# Fitting a nanobody to a LUD domain-containing protein

This site on a LUD domain-containing protein from Mortierellaceae poses a problem of mixed chemistry. Acidic and basic side chains lie among histidines and hydrophobic patches, mostly on helices, so a binder must cover nonpolar surface while accommodating the charges beside it.

Target sequence: MSIPQNTNLKETHAELTKSDEKVQSLASSHYSKPASAERINAAKAALEANGFKVYVVNTRADAFEAVKNLIPAGKSINNAHSTTLEEIGFITYIKGETPWKNVHGDILAEKDPVKQAELRRIAGSTVDYYLTSVASITETGHLAHGDLSGSKVGGVAFGSANVIVVAGSNKIVKDELEAWKRQEEYALPLESARVRIAYGLPASAITHYEVIRKANPFNANRIQVIIVNEALGY

Starting nanobody: QVQLVESGGGLVQAGGSLRLSCAASGSILDIDAEGWYRQAPGKQRELVAAIYEEFGTKYADSVKGRFTLSRDNAKNTVYLQMNSLKPEDTAVYYCNVYALKKYWGQGTQVTVSS

The two are predicted to dock like this:
């Protein structure tokens, strides 16, 4: 089976840093570079020691296959906006026929804006499988991500029955202090560049910042992490 | 290169209706935003309505209740249904898509006579 080609693959960081003067200096940031095998293995071991279910795959194509294998047919799905999910081809795939109930698509199809907002808040946060990326994976085995609207944090923290995290090895950082630094100094400025173009907003913001430090031992495997041996997203 | 093509503009009397269509000449992947802007002579281009991937559908205050934005996923086409048209709706209407970069149509004229 072939994965749909995404013309935006591996160009989002480069395109934003080229087209937005406020983030031009981030073109050479070390946060954009993949991690060594040693750092990937350290992050995996630390996440497993904290009770997370972890998969390491070599390519974005393998990441896409791993996501498909983790979601049973008939289950409902929703996703955060994620350049990582776009770059593995997942977002393009779910716009066609899939074996899942695509709640994100149902929300966008609702023509009544009051009903649409309610669906986004309620149905969008309580799916069988919520798919996202993170801003950082720490070598101490923690997941860190930021949110503007709060909708991602709500689905990830509790509302969704299962969470699948997909992250390129460029997201691996030393610890929680560096995770915050990566979020504030690298991810947020790049996200601000995207929203200036996409939505006409002057900047994004970190209204919610979540650090997930351990898996819940009474609901093991709820959060499953796929680390990809490529640079993905930002 | 992908082009956006608007259709459905024209001359209409106040109180009338028009339906604008926007179709892409090829595939645009990973759309973050799509919708319509308008520009009247001597004025800045302004948002009319957009579907945002993250935030849903939004309308300018001046068109709420009169205009409806919709998408036909099978045809990959975005429509703007404009009802109860007023002379101040007279403008060139532009289709716009953002998917990493912005795509603009060439515009379609809407003229509302009193």

All structures and outcomes here are computed predictions, and none comes from an experiment. Each variant is compared with the template, the best design so far. Edited residues belong to the nanobody, whose binding loops are CDR1, CDR2 and CDR3, and their contact partners belong to the target. Numbering is sequential along each chain.

## CDR2 and the surface around the target's His81

The first variant changes glutamate 53 to asparagine and glutamate 54 to phenylalanine, both in CDR2, and predicted affinity falls sharply. In the template, Glu53 hydrogen-bonds to His104, while Glu54 forms a salt bridge with Arg194 and a hydrogen bond with Tyr199. The variant has no reliable pose, suggesting that at least one of these acids anchors the loop.

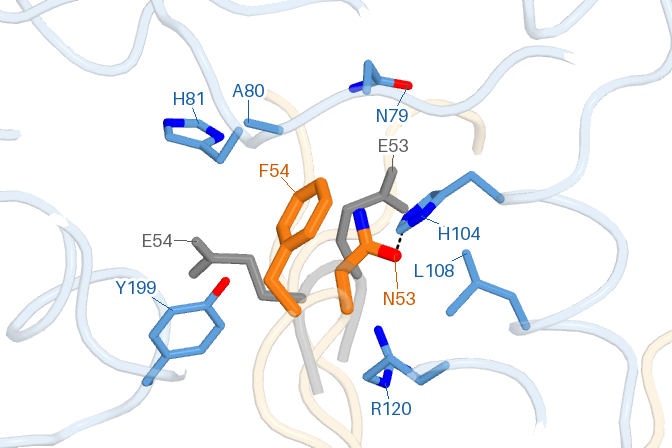
Glutamate 53 to asparagine and glutamate 54 to phenylalanine near His104 and Tyr199, with old side chains gray, new ones orange and target residues blue. In every panel, a dashed line is a polar contact in that particular model; a bond that most other predictions lack is treated as absent in the text.

Changing aspartate 30 to leucine in CDR1 and leucine 100 to arginine in CDR3 brings a large predicted gain. Asp30 hydrogen-bonds to Asn6 but sits against the like charge of Glu86. As the pose shifts, Leu30 packs against His81, Ser82, Glu86 and Ile91. Leu100 rests on Thr12 and Glu15, whereas Arg100 forms a salt bridge with Glu86. Together the edits plausibly turn repulsion into attraction, and both enter the template.

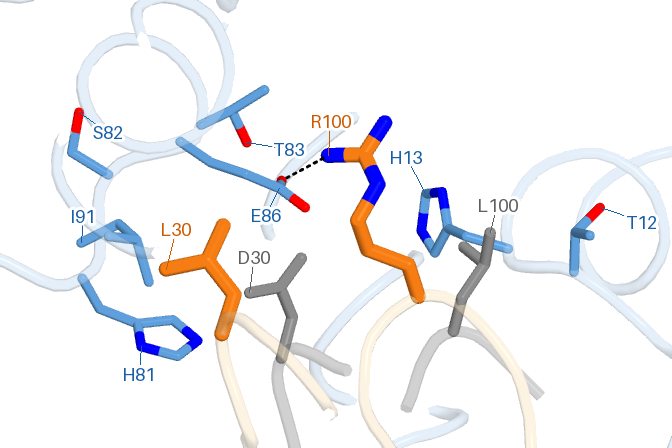
Aspartate 30 to leucine and leucine 100 to arginine, with the target's His81, Glu86 and Ile91.

With leucine 30 to isoleucine and glutamate 53 to threonine, predicted binding is much weaker. Ile30 keeps leucine's partners, but Thr53 loses His81 and His104, making only a backbone hydrogen bond to Arg120. The contacts point toward position 53, although isoleucine's different branching may also matter.

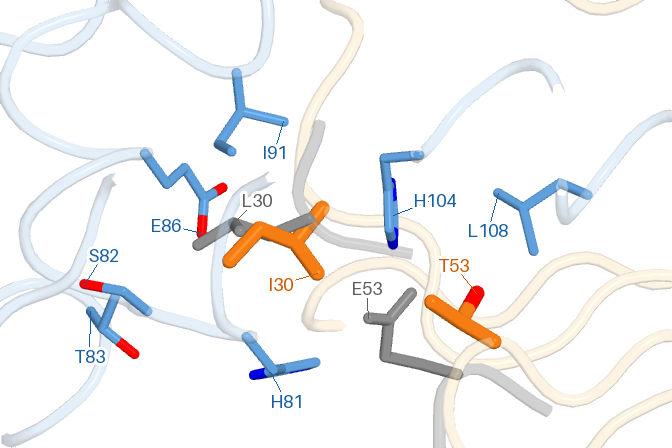
Leucine 30 to isoleucine and glutamate 53 to threonine, with the target's His81, Ile91 and His104.

Isoleucine 31 to glutamine in CDR1, paired with lysine 102 to valine in CDR3, gives a predicted loss. Either residue at 31 only grazes the target. Lys102 lies against Ile197, which the shorter valine hardly reaches, so length may matter here. New backbone hydrogen bonds from CDR1 to Lys95 do not make up the difference.

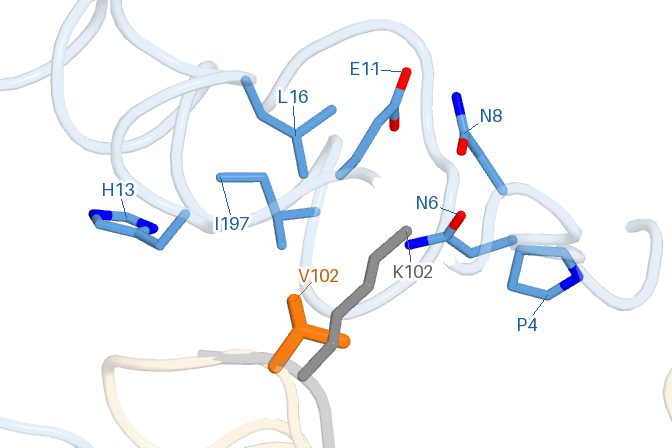
Lysine 102 to valine, with the target's Glu11, Leu16 and Ile197.

Next come glutamate 53 to methionine and, in CDR3, tyrosine 103 to isoleucine, and predicted affinity drops steeply. Met53 still packs against His81 and His104 but loses the hydrogen bond to His104. Position 103 makes no lasting contact in either form. Packing alone seems insufficient at 53, though Ile103 could also disturb the nanobody itself.

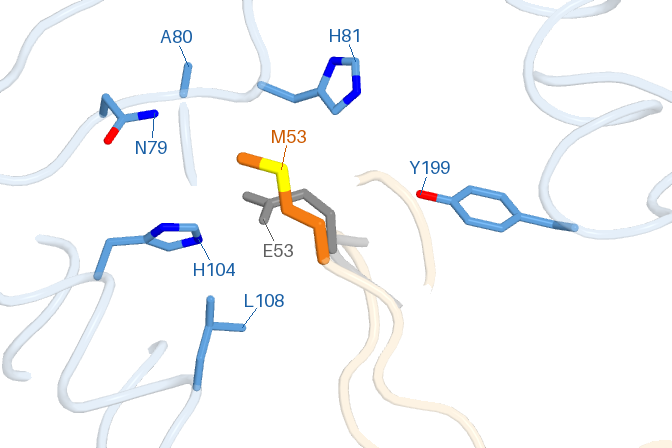
Glutamate 53 to methionine, with the target's His81 and His104.

## The target's Arg194 helix and Gln116

Glycine 56 to arginine in CDR2 and tyrosine 98 to threonine in CDR3 produce a large predicted loss. Gly56 only brushes Gln116, while Tyr98 covers Ile197 and Ala198. The variant cannot be placed with confidence, so lost aromatic packing and crowding at 56 both remain possible causes.

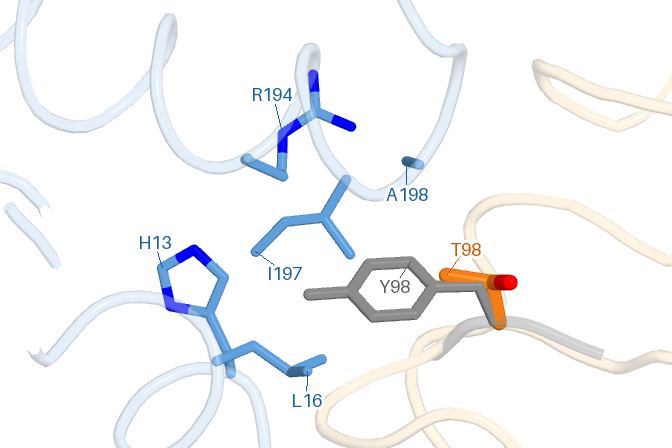
Tyrosine 98 to threonine, laid onto the template's pose near the target's Arg194, Ile197 and Ala198.

After aspartate 32 to serine in CDR1 and threonine 57 to lysine in CDR2, predicted binding is far weaker. The template's Asp32 hydrogen-bonds to His81 and pairs with the charge of Arg194, while Thr57 hydrogen-bonds to Gln116. No dependable pose emerges to show which edit does the damage.

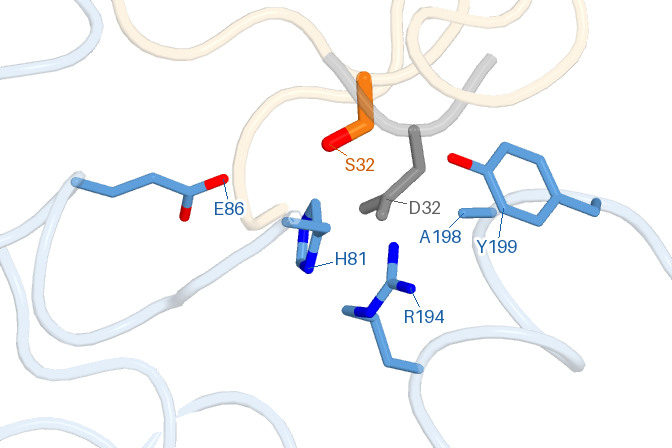
Aspartate 32 to serine, with the target's His81, Arg194 and Tyr199.

Combining leucine 30 to alanine with aspartate 32 to arginine also lowers predicted affinity greatly. The pose is uncertain, but chemistry suggests why the pair fares poorly. Alanine cannot fill leucine's space against His81 and Ile91, and arginine puts a positive charge where an acid faces Arg194.

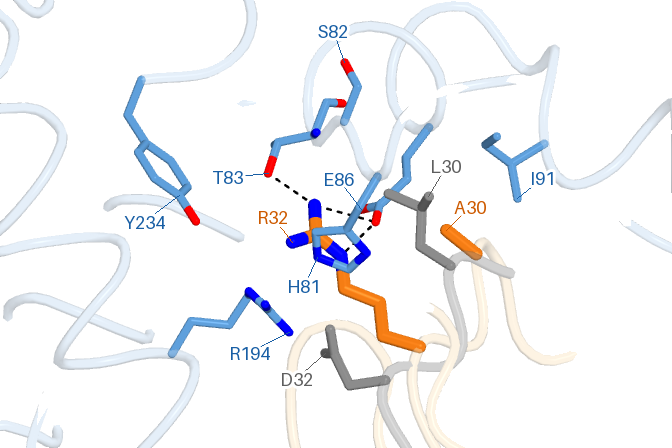
Leucine 30 to alanine and aspartate 32 to arginine, with the target's His81, Ile91 and Arg194.

## CDR1 and the target's N-terminal segment

Leucine 29 to glycine in CDR1, together with lysine 102 to arginine, yields a predicted gain. Position 29 trades packing on Glu86 for a backbone hydrogen bond to Lys95, perhaps helped by glycine's flexibility. Where Lys102 leans on Ile197, Arg102 hydrogen-bonds to that residue's backbone, touches Leu9 and pairs backbone to backbone with Glu11. Either edit could be responsible, and both join the template.

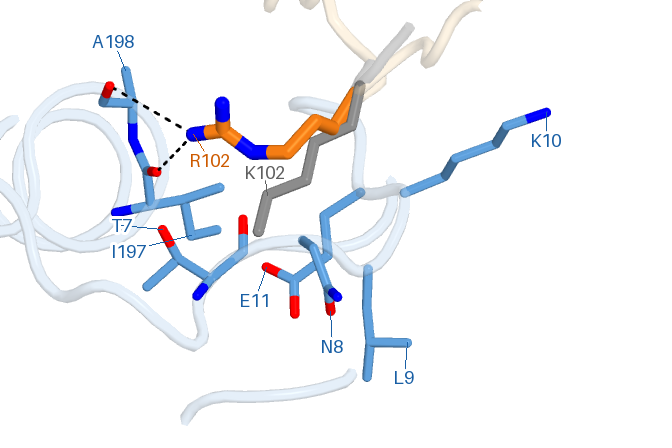
Lysine 102 to arginine, with the target's Leu9, Glu11 and Ile197.

Aspartate 32 to serine, now with threonine 57 to isoleucine, leaves predicted affinity about level. Ser32 replaces the salt bridge to Arg194 with a hydrogen bond and stays against Tyr199. Ile57 exchanges hydrogen bonding to Gln116 for packing on Lys111, Pro113 and Gln116. Elsewhere, the binder's Glu53 gains a hydrogen bond to His81, and its Arg100 loses the bridge to Glu86. These changes appear to cancel, and the template stays.

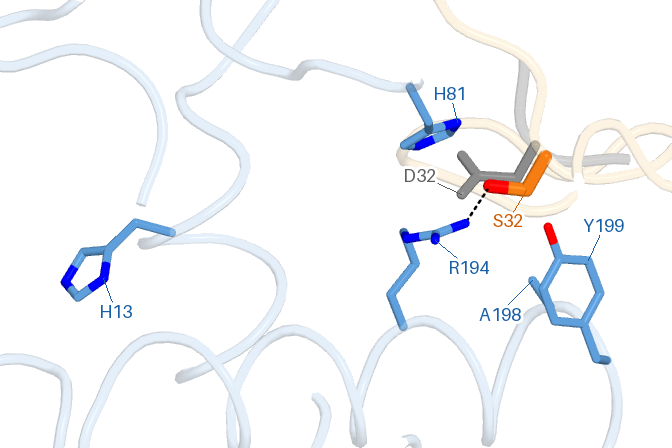
Aspartate 32 to serine beside the target's Arg194, Ala198 and Tyr199.

The variant with leucine 30 to tyrosine and, in CDR2, tyrosine 52 to phenylalanine shows weaker predicted binding. Tyr30 finds hydrogen bonds to Asn79 and the Ala80 backbone but leaves Ser82 and Glu86, and the neighbouring Gly29 loses its bond to Lys95. Phe52 keeps Tyr199 and gives up Ile3. The larger ring at 30 may displace CDR1, a cost that new hydrogen bonds need not repay.

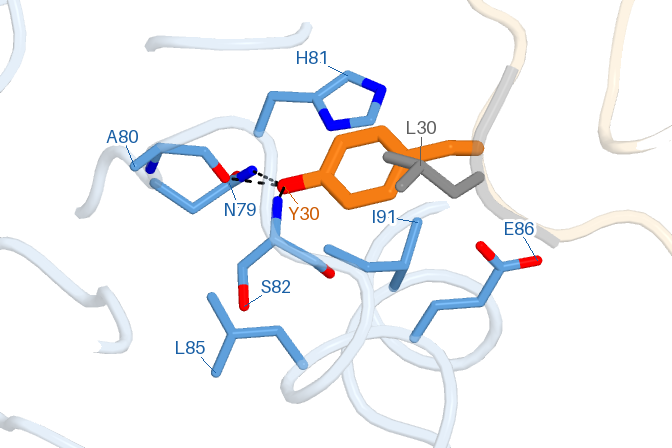
Leucine 30 to tyrosine, with the target's Asn79, Ala80, His81 and Ile91.

Pairing aspartate 32 to serine with tyrosine 59 to leucine in CDR2 makes little difference to predicted binding. Ser32 again hydrogen-bonds to Arg194, and position 59 only skims Pro113 before and after. Neither edit is kept. Serine thus seems tolerated on this template, which casts suspicion on Lys57 in the earlier pairing, although that variant has a different template.

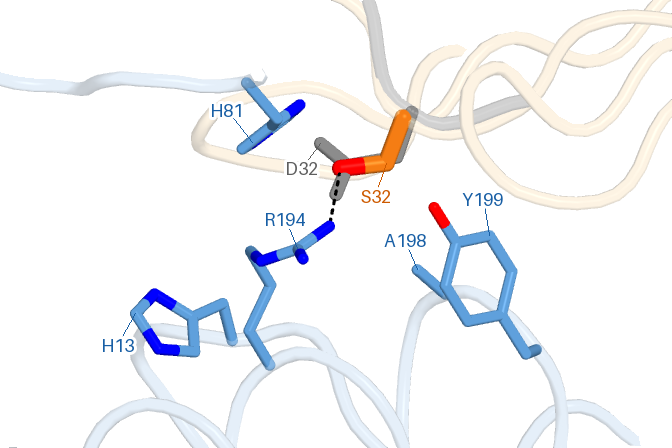
Aspartate 32 to serine among the target's His13, His81 and Arg194.

## CDR2 between the target's His104 and Tyr199

Glutamate 53 to leucine and arginine 102 to proline cause a large predicted loss. No trustworthy pose results, so the explanation rests on chemistry. Leucine cannot reproduce glutamate's hydrogen bond to His104. Proline lacks both a backbone amide hydrogen and arginine's reach, endangering the bonds to Glu11 and Ile197.

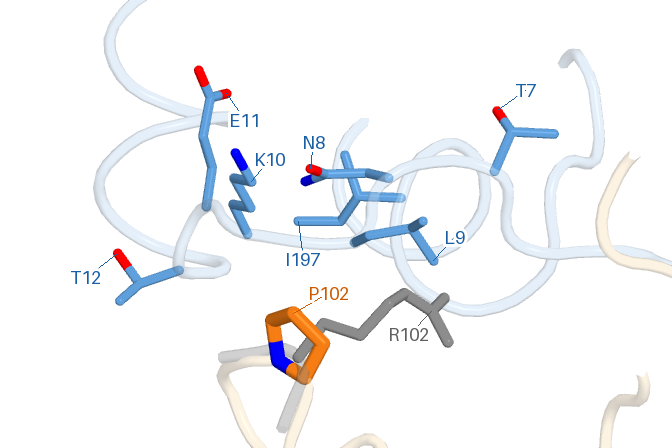
Arginine 102 to proline, with the target's Leu9, Glu11 and Ile197.

With tyrosine 52 to leucine and glutamate 53 to aspartate, predicted affinity rises. Leu52 holds Tyr199 while releasing Ile3. Asp53 keeps the charge, the packing on His81, the hydrogen bond to His104 and the backbone bond to Arg120. The contacts do not explain the gain, though a shorter acid may have less flexibility to lose on binding. Both edits are carried forward.

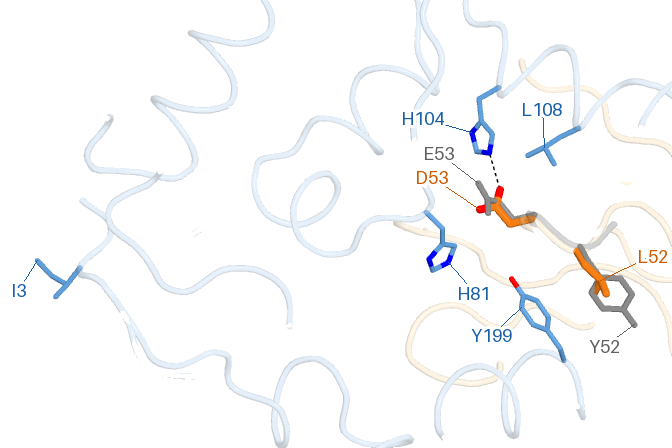
Tyrosine 52 to leucine and glutamate 53 to aspartate, with the target's His81, His104 and Tyr199.

Changing glutamate 54 to aspartate and glycine 56 to tyrosine makes predicted binding much weaker. Glu54 reaches Arg194 and Tyr199, but in the shifted pose Asp54 turns to His104, Leu108 and Arg120. The binder's Asp53 takes over Arg194 and Tyr199, and Tyr56 finds no steady partner. Position 54 may need glutamate's length, or the loop may need glycine at 56.

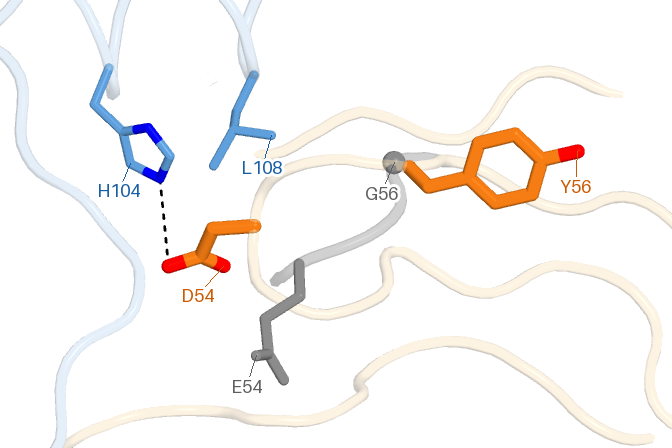
Glutamate 54 to aspartate and glycine 56 to tyrosine near the target's His104 and Leu108, with the template laid onto the new pose.

Isoleucine 31 to tyrosine with aspartate 53 to glutamine sends predicted affinity far down. Position 31 remains peripheral, just skimming Lys95. Gln53 packs against His81 and His104 but lacks aspartate's hydrogen bond to His104. Every variant with a neutral residue at 53 fares much worse, suggesting a need for a carboxylate, although each also carries another edit.

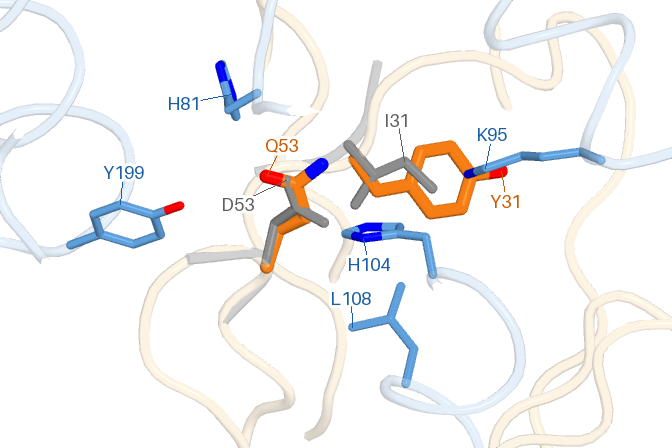
Isoleucine 31 to tyrosine and aspartate 53 to glutamine, with the target's His81, Lys95 and His104.

Isoleucine 28 to leucine in CDR1 and threonine 57 to isoleucine leave predicted binding essentially unchanged. Leu28 loses a backbone hydrogen bond to Lys95, while Ile57 again swaps hydrogen bonding for packing on Lys111, Pro113 and Gln116. That patch seems to accept either kind of contact, and the template is retained.

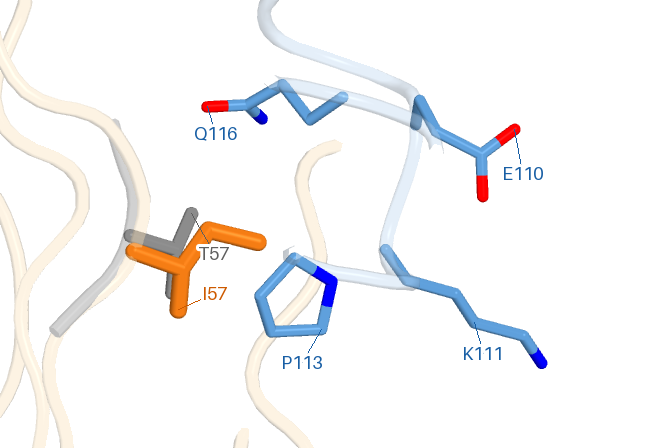
Threonine 57 to isoleucine, with the target's Lys111, Pro113 and Gln116.

## The whole interface

The best design carries Gly29, Leu30, Leu52, Asp53, Arg100 and Arg102. Its predicted binding is far stronger than the starting nanobody's, and its interface is modelled with confidence.

Final nanobody: QVQLVESGGGLVQAGGSLRLSCAASGSIGLIDAEGWYRQAPGKQRELVAAILDEFGTKYADSVKGRFTLSRDNAKNTVYLQMNSLKPEDTAVYYCNVYARKRYWGQGTQVTVSS

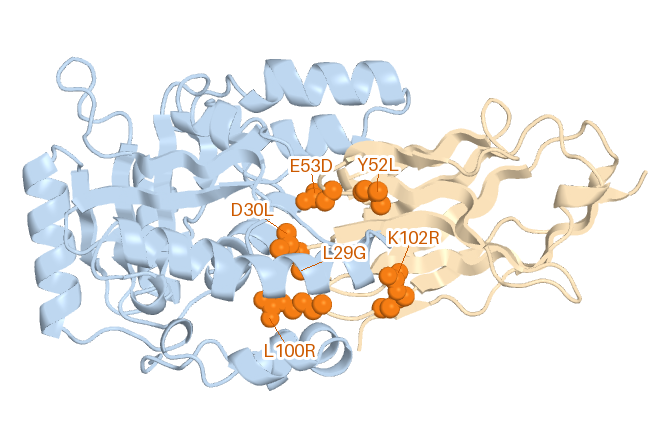
The final complex, with the target pale blue, the binder pale orange and the side chains that differ from the start as orange spheres.

Because the edits come in pairs, preferences at single positions are inferences. The predictions favor an acidic CDR2, with a carboxylate at 53 for the target's His104 and glutamate at 54 for its Arg194 and Tyr199. Around the target's Glu86, they favor leucine at 30 and arginine at 100. The binder's Leu52, Phe55 and Tyr98 supply hydrophobic cover for the stretch from Ile197 to Leu201, while Gly29 and Arg102 provide hydrogen bonds involving backbone atoms. Position 32 accepts aspartate or serine, and 57 accepts threonine or isoleucine.

The predictions argue against neutral residues at 53, bulk at 56, valine or proline at 102, and like charges facing the target's Glu86 or Arg194.